User: The target is the bacterial large ribosomal subunit protein uL23.

Target sequence: MKQVIKAPLITEKNTYHNAAGVYVFEVDLKSSKTEVKAAVEKNFKVKVDSVRTSVCRGHSKQTKFGLTKVAYWKKAYVKLAEGEKIALFEGV

Starting minibinder: GPYYENLYRVVAIIVDDDNEPHPVAVEYVESIEEVLPMARRLGDELGKKYPKYADDIFFEVTFKGKYVNFSREDLEDMGPESLVFQ

Here is the predicted structure of the unmutated complex.
Amino acid sequence: MKQVIKAPLITEKNTYHNAAGVYVFEVDLKSSKTEVKAAVEKNFKVKVDSVRTSVCRGHSKQTKFGLTKVAYWKKAYVKLAEGEKIALFEGV
Amino acid sequence: GPYYENLYRVVAIIVDDDNEPHPVAVEYVESIEEVLPMARRLGDELGKKYPKYADDIFFEVTFKGKYVNFSREDLEDMGPESLVFQ
């Protein structure tokens, strides 16, 4: 079973999203919006209104063979239903 | 280089079972309006060719050194305004 939610993305830039009920996560690159919604609802016991995702280009790495490898990752913007909060994002 | 400088380079990438990306198709289009139709065509073709990975396809589009990435799932909701190169 794959781990859909990898980490919350708690940054100063993302704090204004939290005021609008939007919470940002790093998610598994192969996850769907439906899987992200289910995982957030399960892990945080909240109702999710919608999910948007973005594939991000991470830092390039050079392999031991001299080749350049780009690390891609996925970010999810999770909008909670009205009145829902995730306490983990408080205080940032 | 200068030969491809004014073209949009559309790369389709499949993610394998170890979460490793594999570029599997490269196409060039002359205008931004052709980018999303090309990505949709590539997604459909690759989904048939690699049915195991049909839900594990994303795209990297480059233009003049900038890029935008989006999944095949994202295409359902995208219009030209979604193509914000960075």
């Amino acid at each position: 079973m794959k781990q859909v939610i990898k980490a919350p993305l708690i940054t100063e830039k993302n704090t204004y999203h939290n005021a609008a009920g939007v919470y940002v996560f790093e998610v598994d690159l192969k996850s769907s919006k439906t899987e992200v919604k289910a995982a957030v609802e399960k892990n945080f016991k909240v109702k999710v209104d919608s999910v948007r995702t973005s594939v991000c280009r991470g830092h390039s790495k050079q392999t031991k063979f001299g080749l350049t490898k780009v690390a891609y990752w996925k970010k999810a913007y999770v909008k909670l239903a009205e009145g829902e909060k995730i306490a983990l994002f408080e205080g940032v | 280089g200068p030969y491809y400088e004014n073209l949009y380079r559309v790369v389709a990438i499949i993610v394998d079972d170890d979460n490793e990306p594999h570029p599997v198709a490269v196409e060039y289009v002359e205008s931004i309006e052709e980018v999303l139709p090309m990505a949709r065509r590539l997604g459909d073709e690759l989904g048939k060719k690699y049915p195991k990975y049909a839900d594990d396809i994303f795209f990297e589009v480059t233009f003049k050194g900038k890029y935008v990435n989006f999944s095949r799932e994202d295409l359902e909701d995208m219009g030209p305004e979604s193509l914000v190169f960075q």

Advisor: All structures and binding effects discussed here are computed, and only experiments could confirm them.

User: With the starting binder as the template, what does D55K+N69F do?

Advisor: It comes out far behind in the prediction. Binder N69, on strand 4, rests against target V55, while binder D55 sits in a loop with no lasting contact. The mutant cannot be placed reliably on the target. Phenylalanine may be too bulky, or the added lysine may suit this positively charged surface poorly.

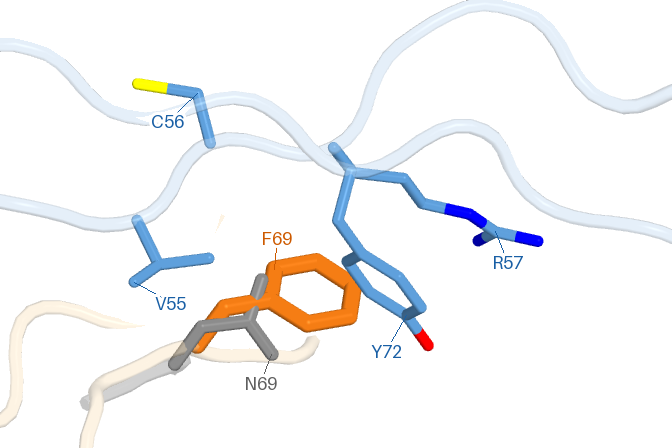
Binder swap N69F is shown near target V55, C56, R57 and Y72, with the old side chain gray, the new one orange and target residues blue. These views use one predicted model apiece and draw its polar contacts as dashes; some don't hold up in repeat predictions, and the text doesn't count them.

User: What about E20I+P21A?

Advisor: The calculation strongly disfavors it. On the template's strand 2, E20 forms a salt bridge with target K69, and P21 lies against target Y72. No dependable binding arrangement emerges for the mutant, perhaps because it gives up both the charge pair and proline's fit against an aromatic ring.

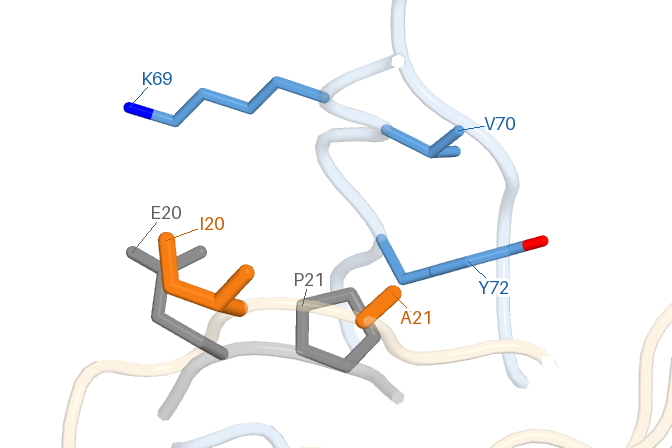
Binder swaps E20I and P21A appear with target K69, V70 and Y72.

User: How does P21S+D77T fare?

Advisor: Its predicted effect is negative. The swaps remove the proline beside target Y72 and a helix 3 carboxylate that pairs with target K33, and the binder's placement becomes uncertain. Either loss could be responsible.

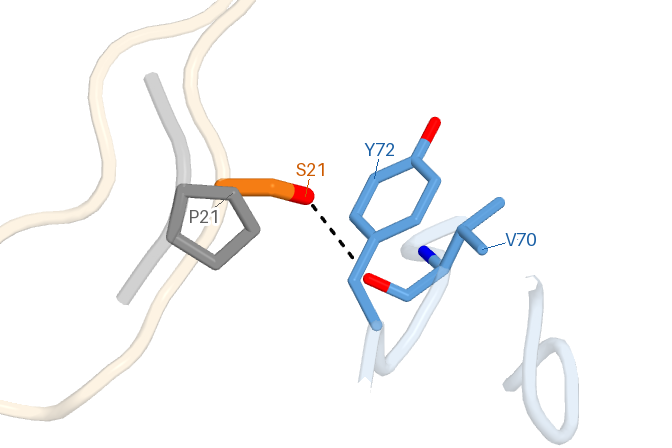
Binder swap P21S is drawn beside target V70 and Y72.

User: And V15N+D74S?

Advisor: This mutant is predicted to destabilize the complex greatly. Binder V15, on strand 1, nestles against target L29 and K30, while binder D74, on helix 3, pairs with target K33 and hydrogen-bonds to target T53. No convincing docking remains. Asparagine is probably too polar for the first site, and serine lacks the charge for the second.

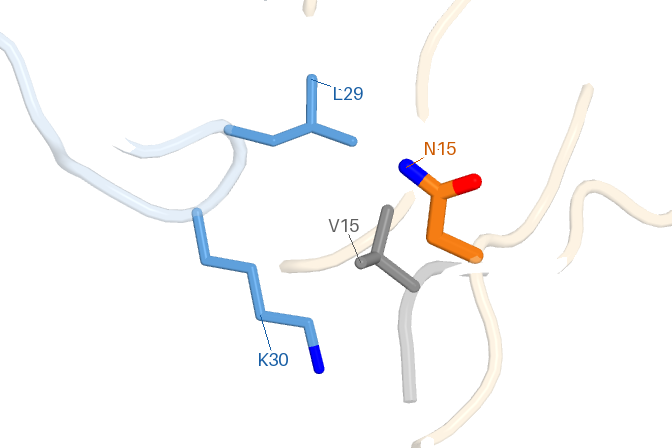
Binder swap V15N is shown with target L29 and K30.

User: What happens with L46Q+F58I?

Advisor: It comes out ahead in the prediction and becomes the template. On binder strand 3, I58 touches target V55 and Y72, as F58 did. Nearby, binder N69 now leans on target Y72, while binder E60 stops pressing against that ring. The smaller, branched side chain may let the sheet settle better. Binder position 46, on helix 2, has no regular contact before or after, but an indirect contribution is possible.

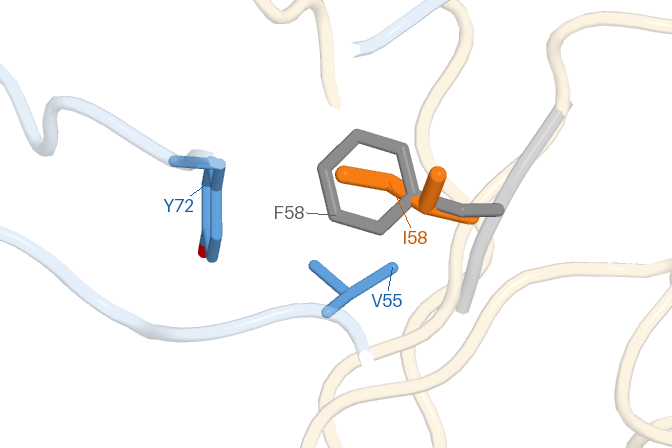
Binder swap F58I appears beside target V55 and Y72.

User: What does N19Y+E73D do?

Advisor: The calculation favors it, so both swaps join the template. On binder strand 2, Y19 keeps the hydrogen bond to target D28 and spreads across target D28, L29 and K30, where N19 lay against K30 alone. On binder helix 3, D73 retains the contacts with target S32 and K33, adding a salt bridge and a hydrogen bond from its own backbone to K33. The broad ring may cover more surface, and the shorter acid may draw the helix closer.

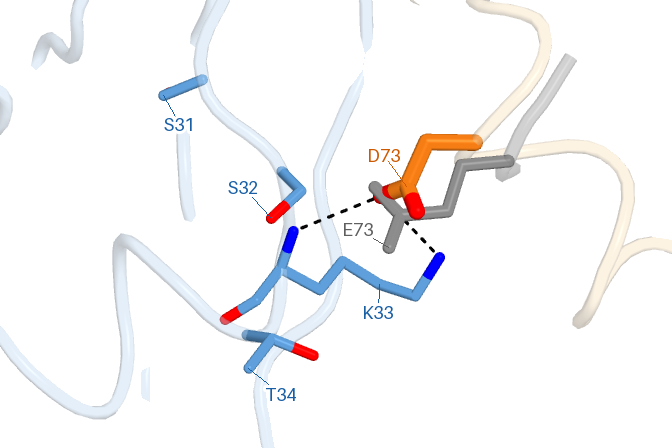
Binder swap E73D is drawn with target S31, S32, K33 and T34.

User: How about I13V+D73E?

Advisor: That pair is predicted to be harmful. On binder strand 1, I13 rests on target Y72, which the shorter valine hardly reaches. Restoring binder E73 forfeits the salt bridge and the added backbone hydrogen bond to target K33. Side-chain length plausibly matters at both sites.

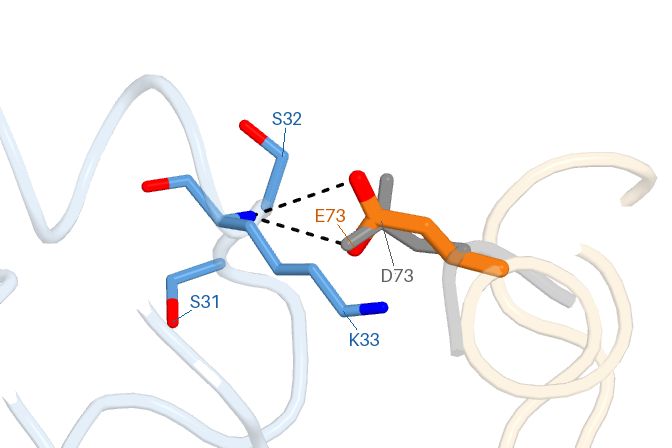
Binder swap D73E is shown near target S31, S32 and K33.

User: What is predicted for Y19N+S71D?

Advisor: It falls behind the template in the prediction. Binder N19 only grazes target K30, losing tyrosine's hold on target D28 and L29. On strand 4, binder D71 turns serine's marginal contacts into packing with target V55 and a salt bridge to target K74, and binder I58 reaches target L29. These gains apparently fail to make up for the missing ring.

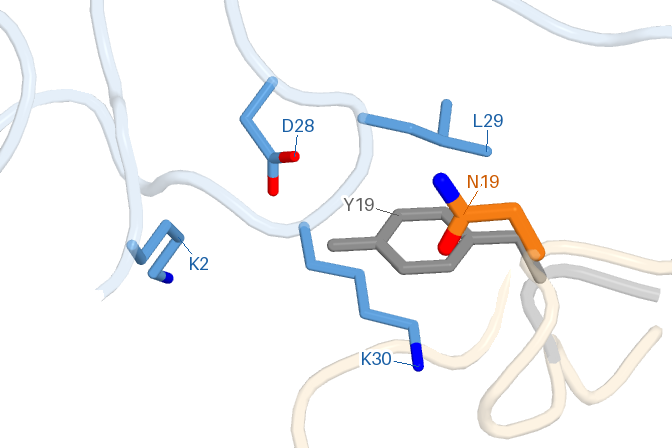
Binder swap Y19N appears with target K2, D28, L29 and K30.

User: And E20D+E60W?

Advisor: The predicted effect is strongly negative. In the template, E20 pairs with target K69, while E60, on strand 3, pairs with target R57 and hydrogen-bonds to target Y72. The mutant has no trustworthy placement. Aspartate may fall short of the lysine, and bulky, neutral tryptophan cannot replace a salt bridge.

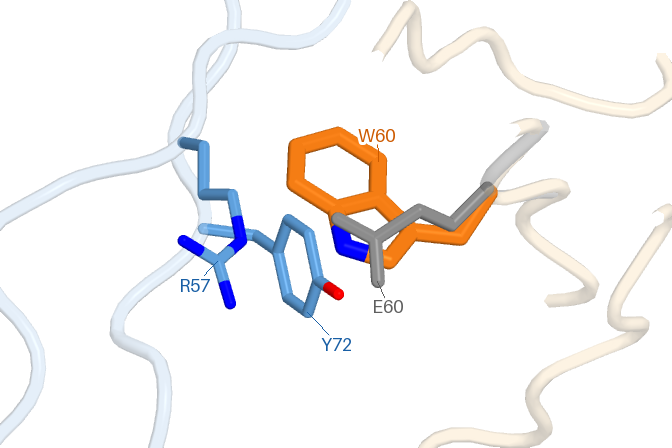
Binder swap E60W is shown with target R57 and Y72, the mutant overlaid on the template's pose.

User: Where does F70R+S71D land?

Advisor: Far behind in the prediction. Both swaps lie on binder strand 4, where F70 brushes target V55 and S71 brushes target V55 and K74. The mutant's binding mode is unresolved. Since D71 was compatible with docking earlier, suspicion falls on F70R, which may disturb the binder's own hydrophobic packing.

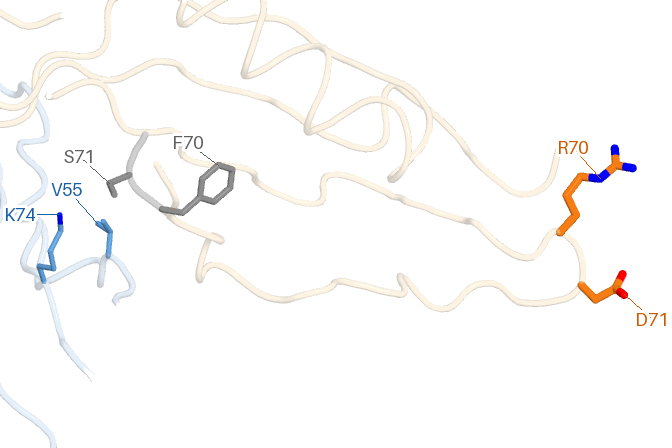
Binder swaps F70R and S71D appear with target V55 and K74, the mutant overlaid on the template's pose.

User: What about Y19N+Y67T?

Advisor: It is predicted to be very harmful. The binder docks differently, with N19 now against target A71 and Y72 and hydrogen-bonded to the latter's backbone. On strand 4, binder Y67 lay along target R57, whereas T67 finds no consistent partner. The tyrosines may together help set the binder's orientation.

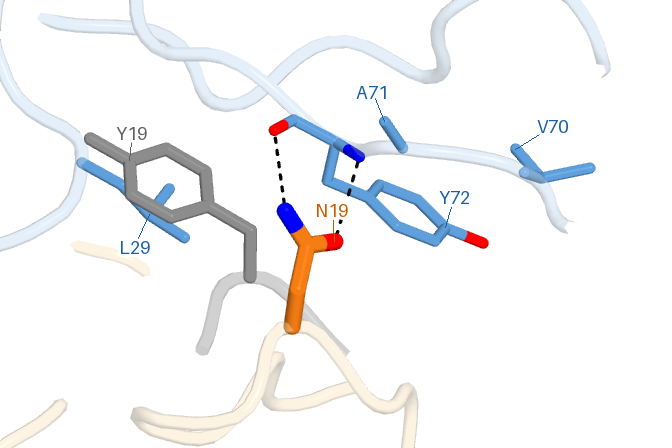
Binder swap Y19N is drawn with target L29, V70, A71 and Y72, the template overlaid on the mutant's pose.

User: How does D55N+T62V do?

Advisor: It is predicted to stabilize the complex and is carried forward as the template. Neither binder position, 55 in a loop or 62 on strand 3, holds a persistent target contact before or after, so the contacts do not explain this. Valine's preference for strands might support the fold.

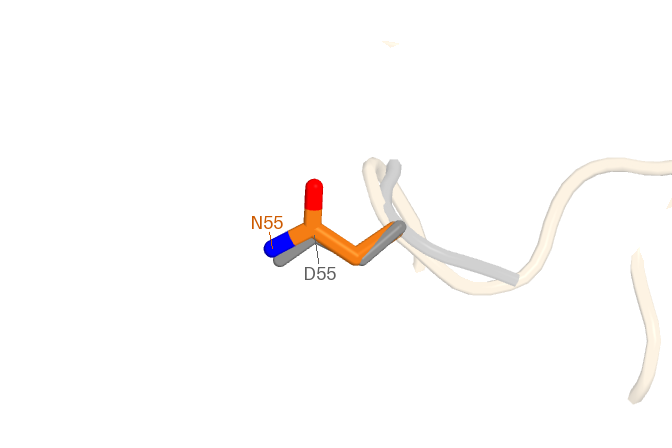
Binder swap D55N is shown with no target residue close enough to draw.

User: What does E60F+D73E give?

Advisor: A large predicted destabilization. Phenylalanine cannot reproduce binder E60's salt bridge to target R57 or its hydrogen bond to target Y72, and binder E73 previously engaged target K33 less fully than D73. The mutant has no well-defined position on the target, possibly because both polar sites suffer together.

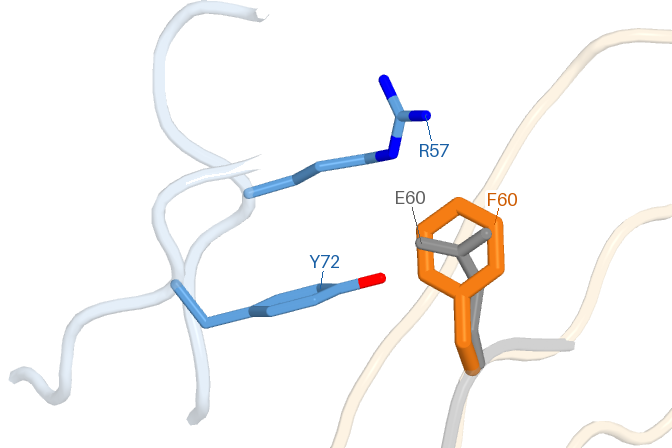
Binder swap E60F appears with target R57 and Y72, the mutant overlaid on the template's pose.

User: And D17S+Y67E?

Advisor: This is predicted to be harmless, with no clear gain, so the template stays. Binder loop position 17 only skims target K30 with either residue. Binder E67 lies along target R57 as tyrosine did, suggesting that an aromatic ring is optional there if the side chain has enough reach.

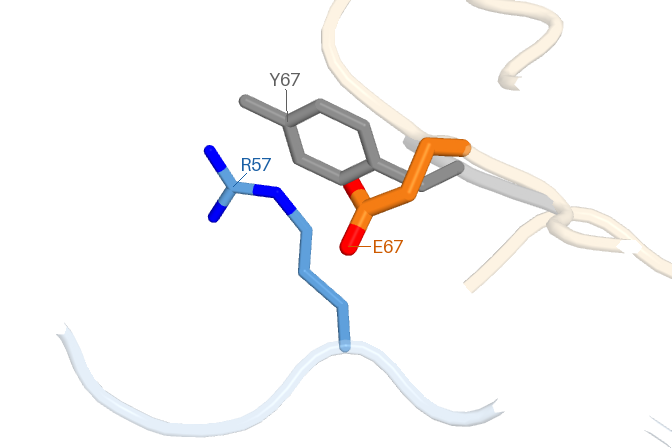
Binder swap Y67E is drawn beside target R57.

User: What happens with V15I+Q46M?

Advisor: It comes out about level in the prediction and is not kept. Like valine, binder I15 sits against target L29 and K30 and hydrogen-bonds to K30 through its backbone, so the site seems to accept a slightly larger hydrophobic group. Binder position 46 remains out of regular contact.

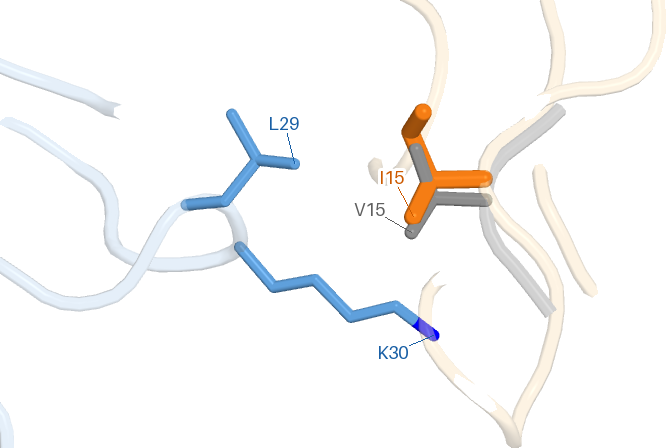
Binder swap V15I is shown with target L29 and K30.

User: How does I13V+F70L compare?

Advisor: The calculation disfavors it heavily. Binder V13 again nearly loses touch with target Y72, although binder I58 gains contact with target L29. Binder L70, like F70, only brushes target V55. The contacts hardly explain so large a drop, but F70 may support the fold, which would also fit the F70R mutant.

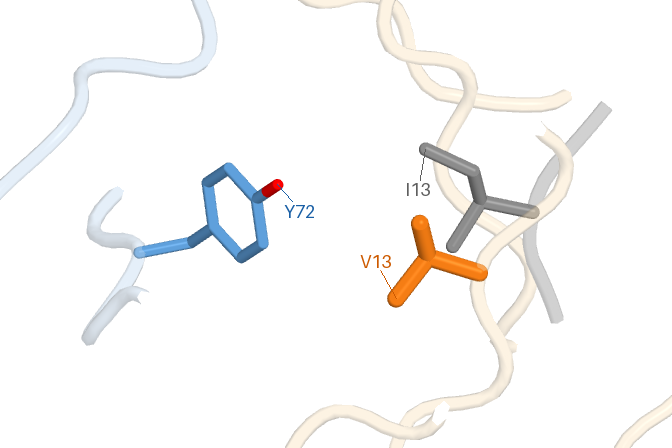
Binder swap I13V appears beside target Y72.

User: What about E60W+N69S?

Advisor: Its predicted effect is large and negative. Binder W60 leans on target R57 but loses the salt bridge to it and the hydrogen bond to target Y72. Binder S69 still meets target V55 but no longer reaches Y72. As in the other E60 mutants, an aromatic ring seems a poor substitute for the carboxylate, though each carries a second swap.

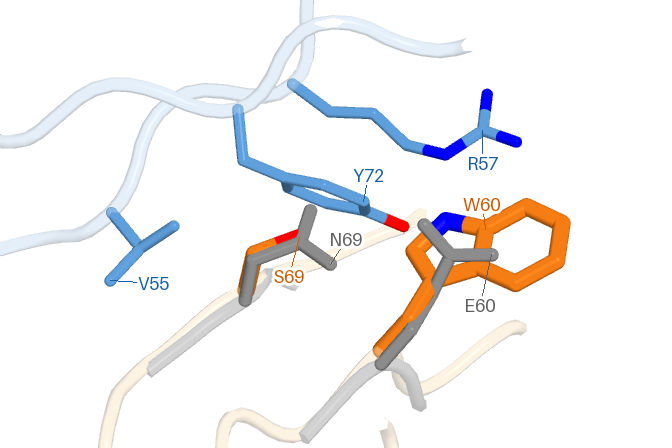
Binder swaps E60W and N69S are drawn with target V55, R57 and Y72.

User: What does D56S+E76H do?

Advisor: The predicted effect is roughly neutral, and the template is unchanged. In a binder loop, S56 stays against target K30 without aspartate's salt bridge. On binder helix 3, H76 loses glutamate's faint contact with target K33. Neither acid appears essential, perhaps because exposed charges interact nearly as well with water.

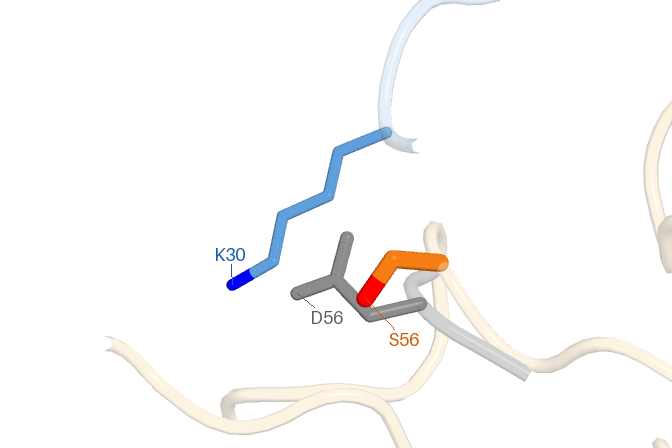
Binder swap D56S is shown beside target K30.

User: And Y19L+E76W?

Advisor: It trails the template by a wide margin in the prediction. Binder L19 touches target K30 but loses target D28 and L29, including the hydrogen bond to D28. Binder W76 makes no lasting contact, and binder D17 regains a salt bridge with target K30. Leucine probably lacks tyrosine's reach and polar tip, though the tryptophan may carry its own cost.

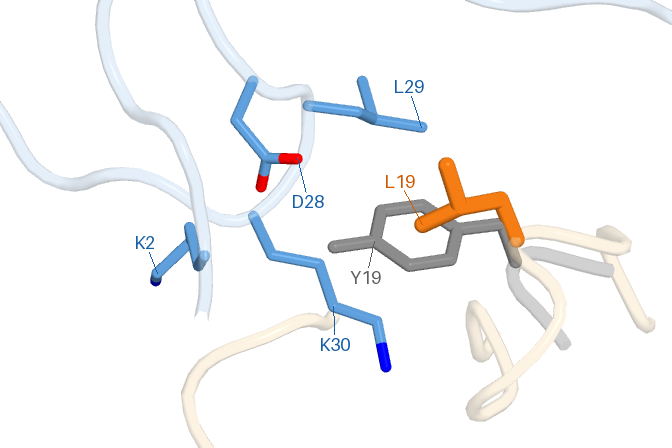
Binder swap Y19L appears with target K2, D28, L29 and K30.

User: Which design is best overall?

Advisor: The template carrying N19Y+L46Q+D55N+F58I+T62V+E73D. It comes out far ahead of the starting binder in the prediction, with a confidently modelled interface.

Its sequence is: GPYYENLYRVVAIIVDDDYEPHPVAVEYVESIEEVLPMARRLGDEQGKKYPKYANDIIFEVVFKGKYVNFSRDDLEDMGPESLVFQ

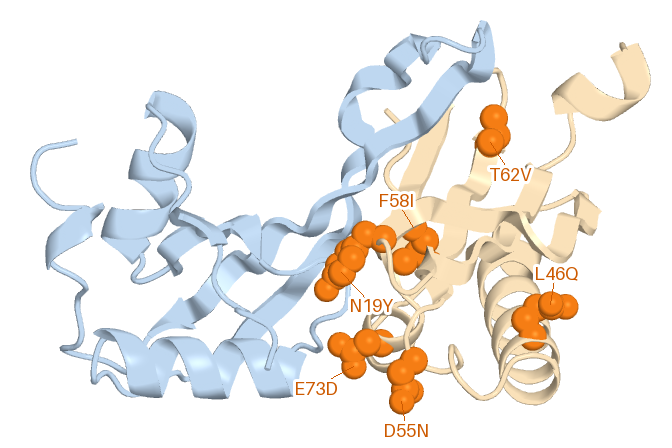
The whole final complex is shown with the target pale blue, the binder pale orange and side chains that differ from the start as orange spheres.

User: What does this target want from a binder?

Advisor: The predictions favor a sheet that fits the target's nonpolar patches, bordered by acids that meet its lysines and arginine. Because the swaps came in pairs, each position's preference is an inference.

Binder I13, P21, I58 and N69 gather around target Y72, with the last two also covering target V55. At target D28, L29 and K30, the calculation favors tyrosine at binder position 19, supported by valine or isoleucine at 15. Among the acids, it favors binder E60 facing target R57 and Y72, and the short D73 facing target K33. Binder E20, D74 and D77 also seem worth keeping for their contacts with target K69, T53 and K33, respectively.

Binder positions 17, 46, 56 and 76 tolerate some change, and 67 accepts glutamate. The predictions argue against aromatics at binder position 60, shortening I13, making V15 polar, lengthening D73, or replacing Y19 or P21. They also caution against altering binder F70, which may matter to the fold despite its slight contact with the target.